# A minibinder against a MoaD/ThiS family protein

The binder covers a stretch of β-sheet and adjoining loops on a MoaD/ThiS family protein from Micromonosporaceae, a surface where nonpolar side chains lie beside charged ones.

Target sequence: MTVTDPTPRATAAPLTVRYFAGARAAAGRSEEVLPAGRSLDDLTTELVGRHGDRLAAVLRVASFLVDGVTCHDRQAPLPAGVTVDVLPPFAGG

Starting binder, 63 residues: SEIEELIEKLKKYVKEQRAKGESDYKEIVVDYFEENPEFSGEFMSIKENGLWNKLIKILKESQ

Predicted complex (target, then binder):
Amino acid sequence: MTVTDPTPRATAAPLTVRYFAGARAAAGRSEEVLPAGRSLDDLTTELVGRHGDRLAAVLRVASFLVDGVTCHDRQAPLPAGVTVDVLPPFAGG
Amino acid sequence: SEIEELIEKLKKYVKEQRAKGESDYKEIVVDYFEENPEFSGEFMSIKENGLWNKLIKILKESQ
């Protein structure tokens, strides 16, 4: 008798990527959106495809902060609606 | 402490930059660390310990 009504499919909120310092200069913009379900590796590939080799060089050394926390898992899908801050390094490395 | 001193320097810098019309706190703070590489260790620690958004919140609340 109990019927599990289908929950309306939630529209997955897009990812927001924010660029800082040299990453912003390389991307030519301060932020942009990507569809949900991306990993950091997917995001990197997509952003390099959009903006070219200057950004690729920056992303190879950047820190990726997912909602303010440095992300260590490059392959797991990022949670829907998160903001990824792209911070370039400022010392050795 | 050194962290307390850094936070006070950041509060001052943020106030100065906002008075010049800069509105984005994260951009202001990143610019500070870029201009002040002697604090690069603290910047790395803030990033690695999940303190980035907390720092920004502290600076916003101090204004």

The target's strands present Phe20, Leu65 and Leu87 alongside Arg18, Ser63 and Asp85, and its C-terminal loop supplies Phe90. The binder meets them mainly with helices 2, 3 and 4.

All structures and outcomes here are computed, with each edit's effect inferred from a predicted complex rather than measured. Each step starts from the parent sequence, the best design so far. Target residues are marked as such below, and all others belong to the binder.

## Step 1: Position 53

The binder bearing Asn53 to Lys is predicted to stick to the target worse than the parent sequence. In helix 4, asparagine hydrogen-bonds to the backbone of target Asp67, whereas lysine only rests against target Gly68. Losing that bond may explain the decline, though contacts also lapse at Glu48 and Trp52. Asn53 stays.

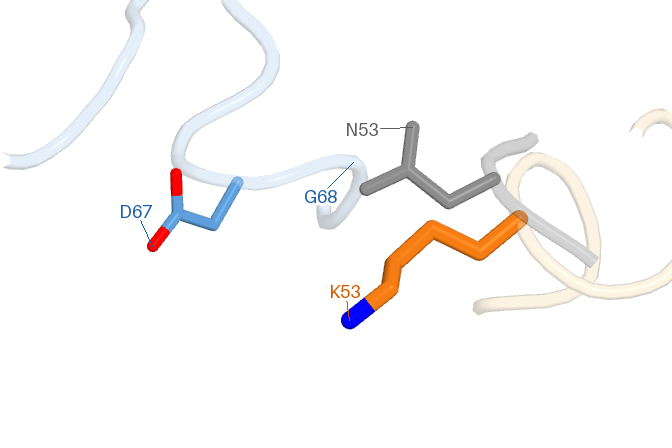
Asn53 to Lys beside target Asp67 and Gly68, with the old side chain gray, the new one orange and target residues blue. These views use one predicted model apiece and draw its polar contacts as dashes; only those that persist from model to model count as bonds in the text.

## Step 2: Positions 24, 26, 48 and 53

Following Asp24 to Ser, Lys26 to His, Glu48 to Asp and Asn53 to Pro, predicted binding is far weaker, and the set is dropped. No reliable pose emerges. Removing the salt bridges from Asp24 to target Arg18 and from Lys26 to target Asp85 may contribute.

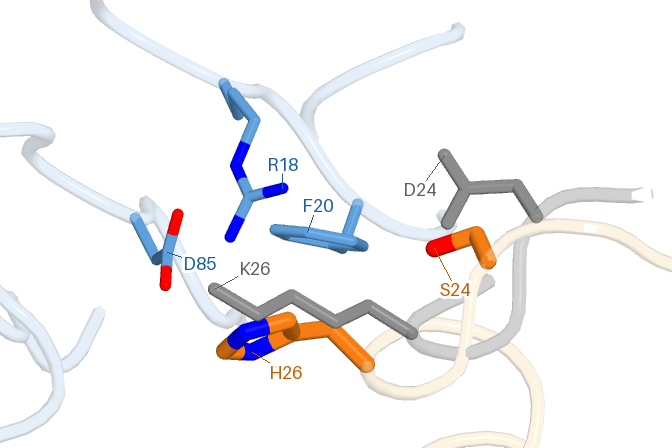
Lys26 to His and Asp24 to Ser near target Arg18, Phe20 and Asp85.

## Step 3: Positions 24, 30, 40 and 53

With Asp24 to Ser, Val30 to Met, Ser40 to Ala and Asn53 to Pro, the binder likely ranks far below the parent sequence, which stands. Its placement becomes uncertain. Val30 in helix 2 nestles against target Phe20 and Phe90, where methionine might crowd, but polar contacts at 24 and 53 are also at stake.

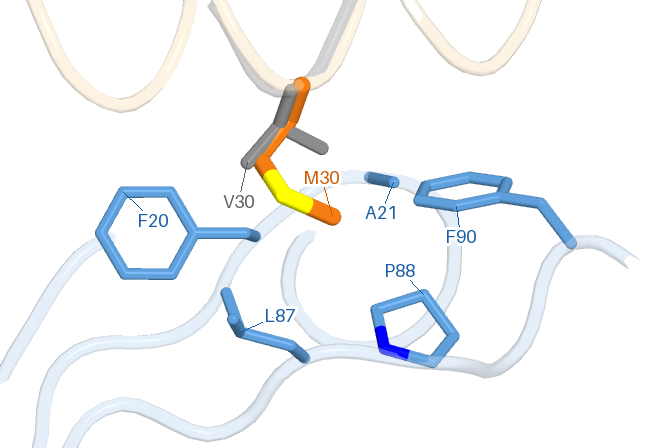
Val30 to Met, overlaid on the parent pose, near target Phe20, Leu87 and Phe90.

## Step 4: Positions 43, 47, 48 and 51

Together, Phe43 to Asp, Lys47 to Ile, Glu48 to Asp and Leu51 to Arg make the binder far inferior in predicted binding, and none is kept. The variant cannot be placed with confidence. One plausible cause is the charge introduced where Phe43 meets nonpolar target Leu87 and Phe90.

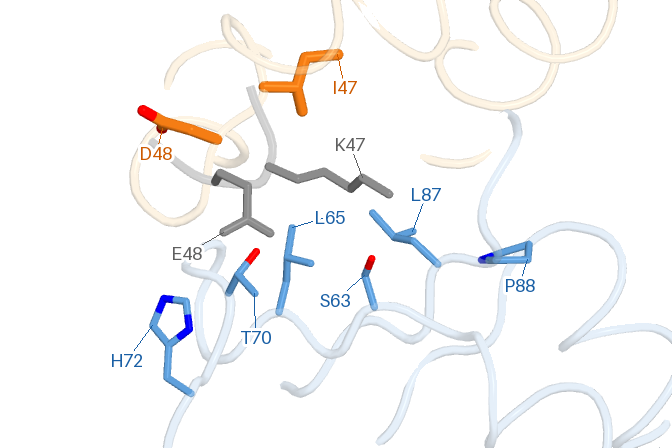
Lys47 to Ile and Glu48 to Asp, overlaid on the parent pose, near target Leu65, Thr70 and His72.

## Step 5: Position 43

Carrying Phe43 to Met, the modelled complex appears less stable than that of the parent sequence. From helix 3, methionine still reaches target Phe90 but loses target Leu87. A rigid ring probably fills this nonpolar patch better than a flexible chain. Phe43 stays.

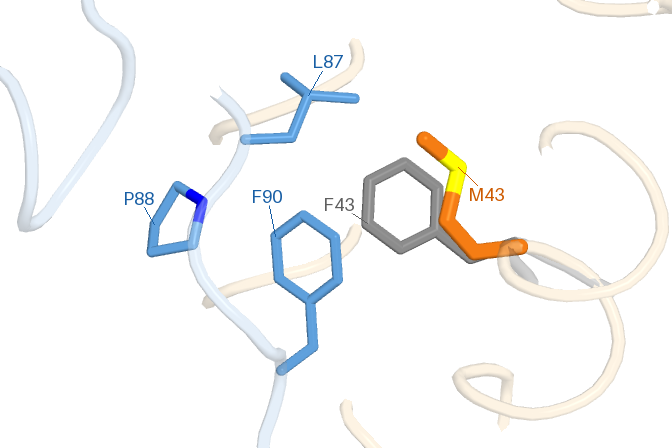
Phe43 to Met beside target Leu87, Pro88 and Phe90.

## Step 6: Positions 33 and 50

The binder bearing Phe33 to Ser and Gly50 to Asn is expected to stick far worse, and is set aside. It has no dependable pose. Serine removes a ring that lies against target Phe90, while asparagine adds bulk to a loop grazing target Gly68 and Val69. Either could matter.

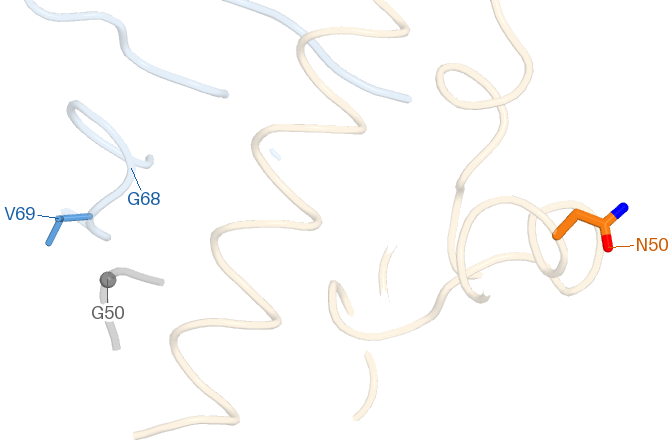
Gly50 to Asn, overlaid on the parent pose, near target Gly68 and Val69.

## Step 7: Positions 26, 27, 33 and 34

Following Lys26 to Glu, Glu27 to Phe, Phe33 to Glu and Glu34 to Ala, computed binding is far weaker, and the parent sequence stands. The geometry is unresolved, but these helix 2 edits presumably break salt bridges to target Asp85 and Arg24 and strip packing from target Phe90.

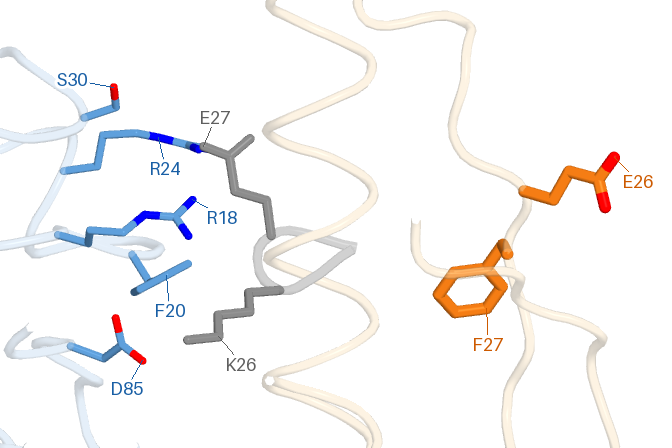
Lys26 to Glu and Glu27 to Phe, overlaid on the parent pose, near target Phe20, Arg24 and Asp85.

## Step 8: Position 34

With Glu34 to Trp, the binder likely ranks alongside the parent sequence. Glutamate leans on target Phe90, whereas tryptophan lies against target Ala21, Gly22 and Pro88. With contacts elsewhere also shifting, gains and losses may cancel. The edit is not adopted.

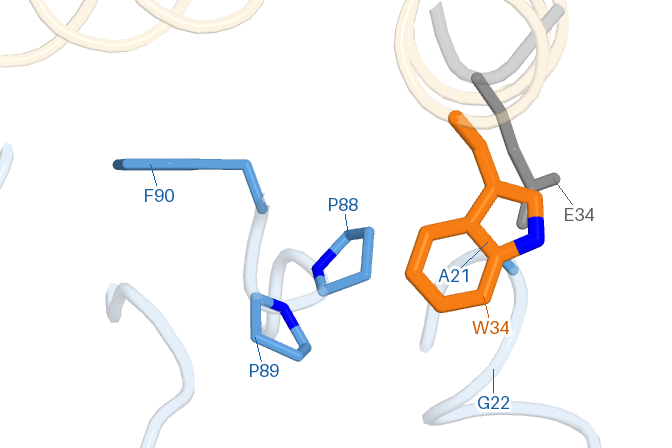
Glu34 to Trp among target Ala21, Gly22, Pro88 and Phe90.

## Step 9: Positions 24, 26, 48 and 50

In predicted binding, Asp24 to Asn, Lys26 to Tyr, Glu48 to Phe and Gly50 to Arg make the binder far inferior, and all are discarded. No trustworthy arrangement is found. As in step 2, the charges that pair with target Arg18 and Asp85 are gone, a possible shared cause.

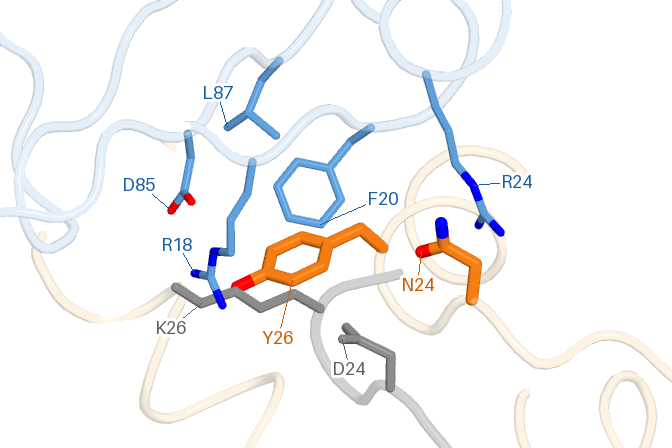
Lys26 to Tyr and Asp24 to Asn near target Arg18, Phe20 and Asp85.

## Step 10: Position 47

Carrying Lys47 to Leu, the modelled complex appears more stable, and this variant becomes the parent sequence. Leucine gives up a hydrogen bond to target Ser63 but keeps the packing against target Leu65 and Leu87 and the backbone hydrogen bond to target Thr70. It probably covers this nonpolar patch without the cost of burying a charge. Among other shifts, Glu27 gains a salt bridge to target Arg18, and Trp52 loses touch with target Asp85 and Leu87.

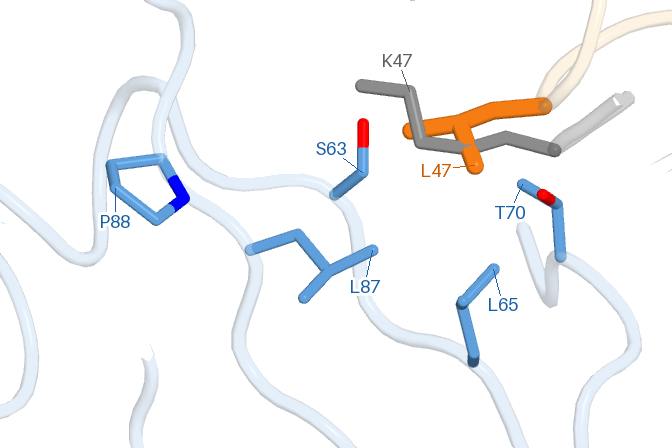
Lys47 to Leu beside target Ser63, Leu65, Thr70 and Leu87.

## Step 11: Position 47

The binder bearing Leu47 to Phe is predicted to stick far worse than the parent sequence. Its pose is uncertain, but the space beside target Leu65 and Leu87 may be too tight for a ring. Being nonpolar seems insufficient here, and Leu47 stays.

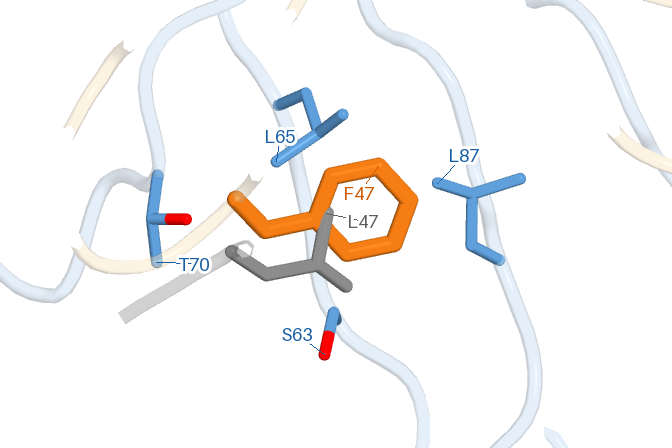
Leu47 to Phe beside target Ser63, Leu65, Thr70 and Leu87.

## Step 12: Positions 24, 40, 43 and 48

Following Asp24 to Arg, Ser40 to Val, Phe43 to Trp and Glu48 to Ser, predicted binding is far weaker, and the set is dropped. Tryptophan reaches target Leu87 and Phe90, but salt bridges to target Arg18 and Arg24 vanish, as does the hydrogen bond from Glu48 to target His72. The new arginine may be repelled by those of the target.

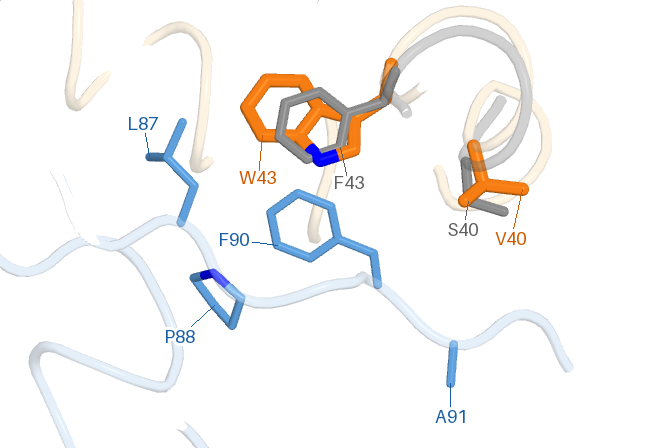
Phe43 to Trp and Ser40 to Val near target Leu87, Phe90 and Ala91.

## Step 13: Positions 38 and 40

With Glu38 to Gln and Ser40 to Gly, the binder likely ranks above the parent sequence, and both edits are carried forward. Loop residue 38, previously without a lasting contact, now brushes target Gly92 and Gly93. Residue 40 shifts its light touch from target Ala91 to target Phe90 and Gly92, and Trp52 regains target Leu87. Less charge and bulk may help accommodate the target's tail.

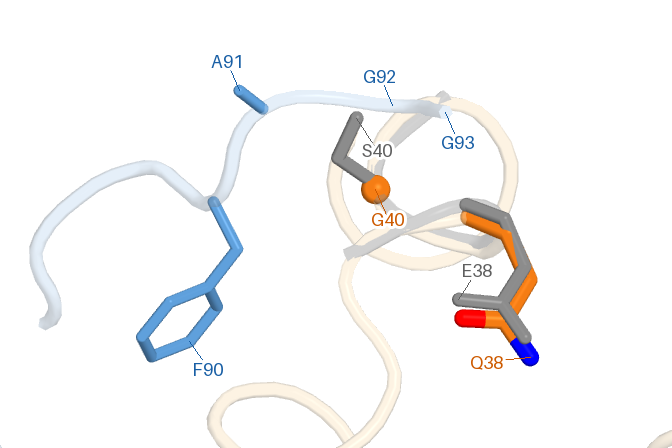
Ser40 to Gly and Glu38 to Gln along target Phe90 through Gly93.

## Step 14: Positions 13, 14, 44 and 57

In predicted binding, Tyr13 to Phe, Val14 to Ser, Met44 to Glu and Lys57 to Arg make the binder superior, and all join the parent sequence. Only residue 44, in helix 3, reaches the target, grazing target Ser63 and now also target Pro89. Lys26 gains packing against target Asp85. These small changes do not clearly explain the gain.

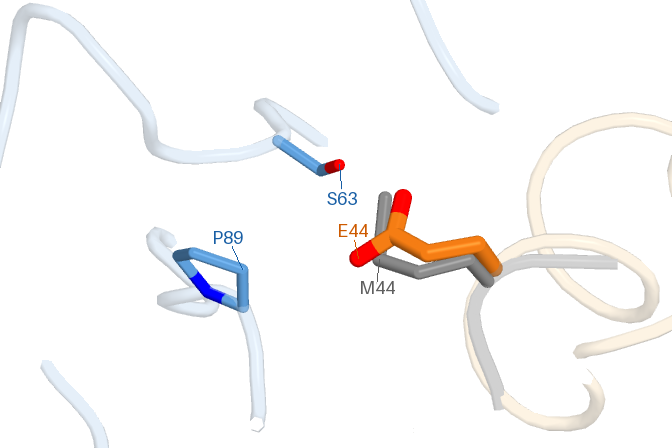
Met44 to Glu near target Ser63 and Pro89.

## Step 15: Positions 28, 30, 38 and 53

Carrying Ile28 to Leu, Val30 to Met, Gln38 to Glu and Asn53 to Pro, the modelled complex appears far less stable, and the parent sequence stands. Methionine adds contact with target Leu87, but proline loses the hydrogen bond to target Asp67 and may disturb helix 4. Crowding at 30 or the restored charge at 38 could also contribute.

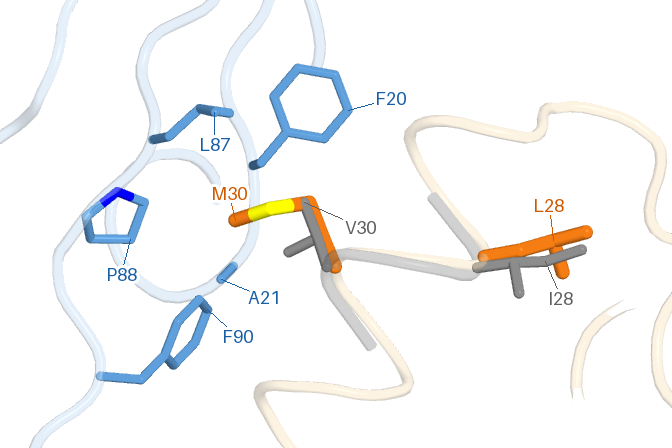
Val30 to Met and Ile28 to Leu, with target Phe20, Leu87 and Phe90.

## Step 16: Positions 33 and 48

The binder bearing Phe33 to Glu and Glu48 to Val is expected to stick far worse, and neither edit is kept. No clear pose emerges. A carboxylate probably suits target Phe90 poorly, and valine's side chain cannot hydrogen-bond to target His72.

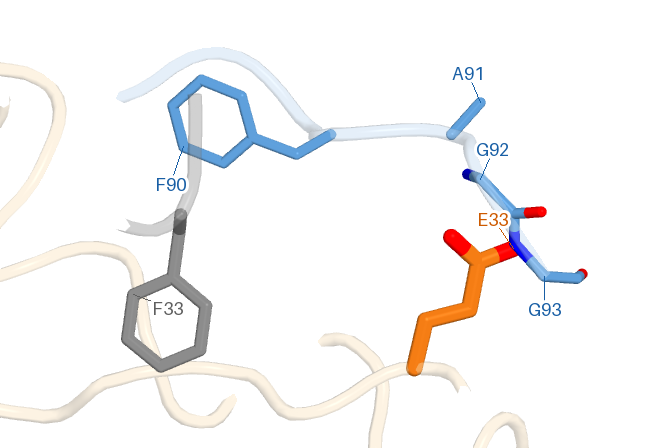
Phe33 to Glu, overlaid on the parent pose, near target Phe90 through Gly93.

## Step 17: Positions 32 and 39

Following Tyr32 to Phe and Phe39 to Tyr, predicted binding is about as strong as before. Neither position, in helix 2 and the following loop, holds a lasting target contact, so their hydroxyl groups probably matter little. The parent sequence is unchanged.

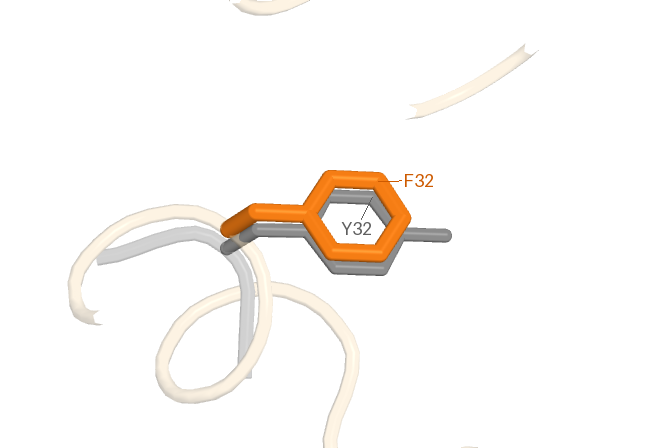
Tyr32 to Phe, with no target residue near enough to draw.

## Step 18: Positions 33, 38, 48 and 52

With Phe33 to Tyr, Gln38 to Val, Glu48 to Asn and Trp52 to Tyr, the binder likely ranks far below the parent sequence, and is set aside. Its placement is unreliable. Tyrosine may cover target Leu65, Gly68 and Leu87 less fully than Trp52, though no single edit can be blamed.

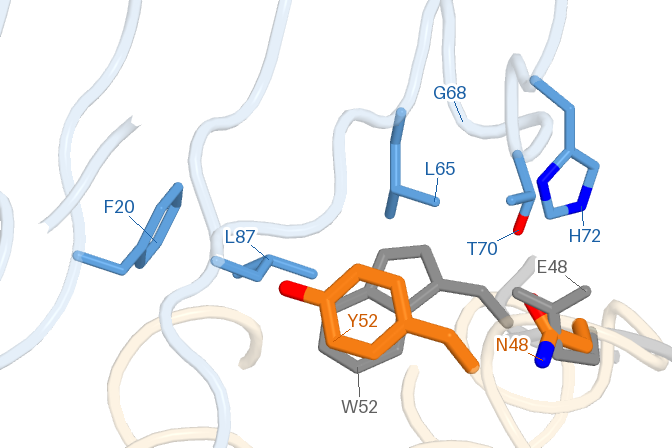
Trp52 to Tyr and Glu48 to Asn near target Leu65, Gly68, His72 and Leu87.

## What this surface asks of a binder

The best design comes from step 14 and includes the edits of steps 10 and 13. It ranks far above the start, with a confidently predicted interface.

Final binder: SEIEELIEKLKKFSKEQRAKGESDYKEIVVDYFEENPQFGGEFESILENGLWNKLIRILKESQ

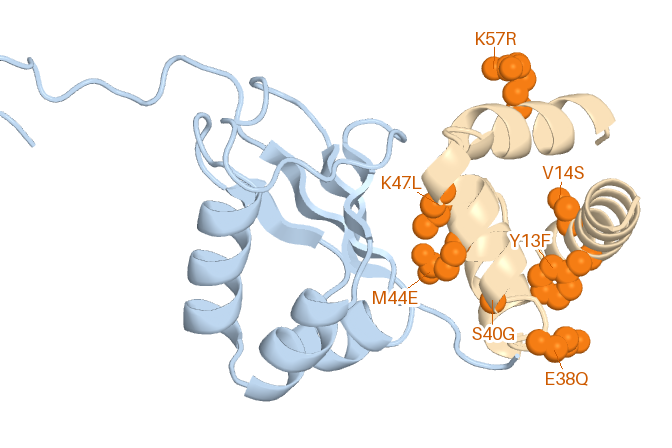
The final complex, with the target pale blue, the binder pale orange and side chains that differ from the start as orange spheres.

The predictions favor a nonpolar center: Val30, Phe33 and Phe43 around target Phe90, with Leu47 and Trp52 over target Leu65. Single edits support phenylalanine over methionine at 43, leucine over lysine or phenylalanine at 47, and asparagine over lysine at 53, beside the backbone of target Asp67.

Grouped edits give less certain support to the rim: acidic residues at 24 and 27 facing target Arg18 and Arg24, Lys26 facing target Asp85, Glu48 facing target His72, and Gln38 with Gly40 beside the target's tail. The predictions disfavor combinations that put charge at 33 or 43, place proline at 53, or remove the rim's salt bridges.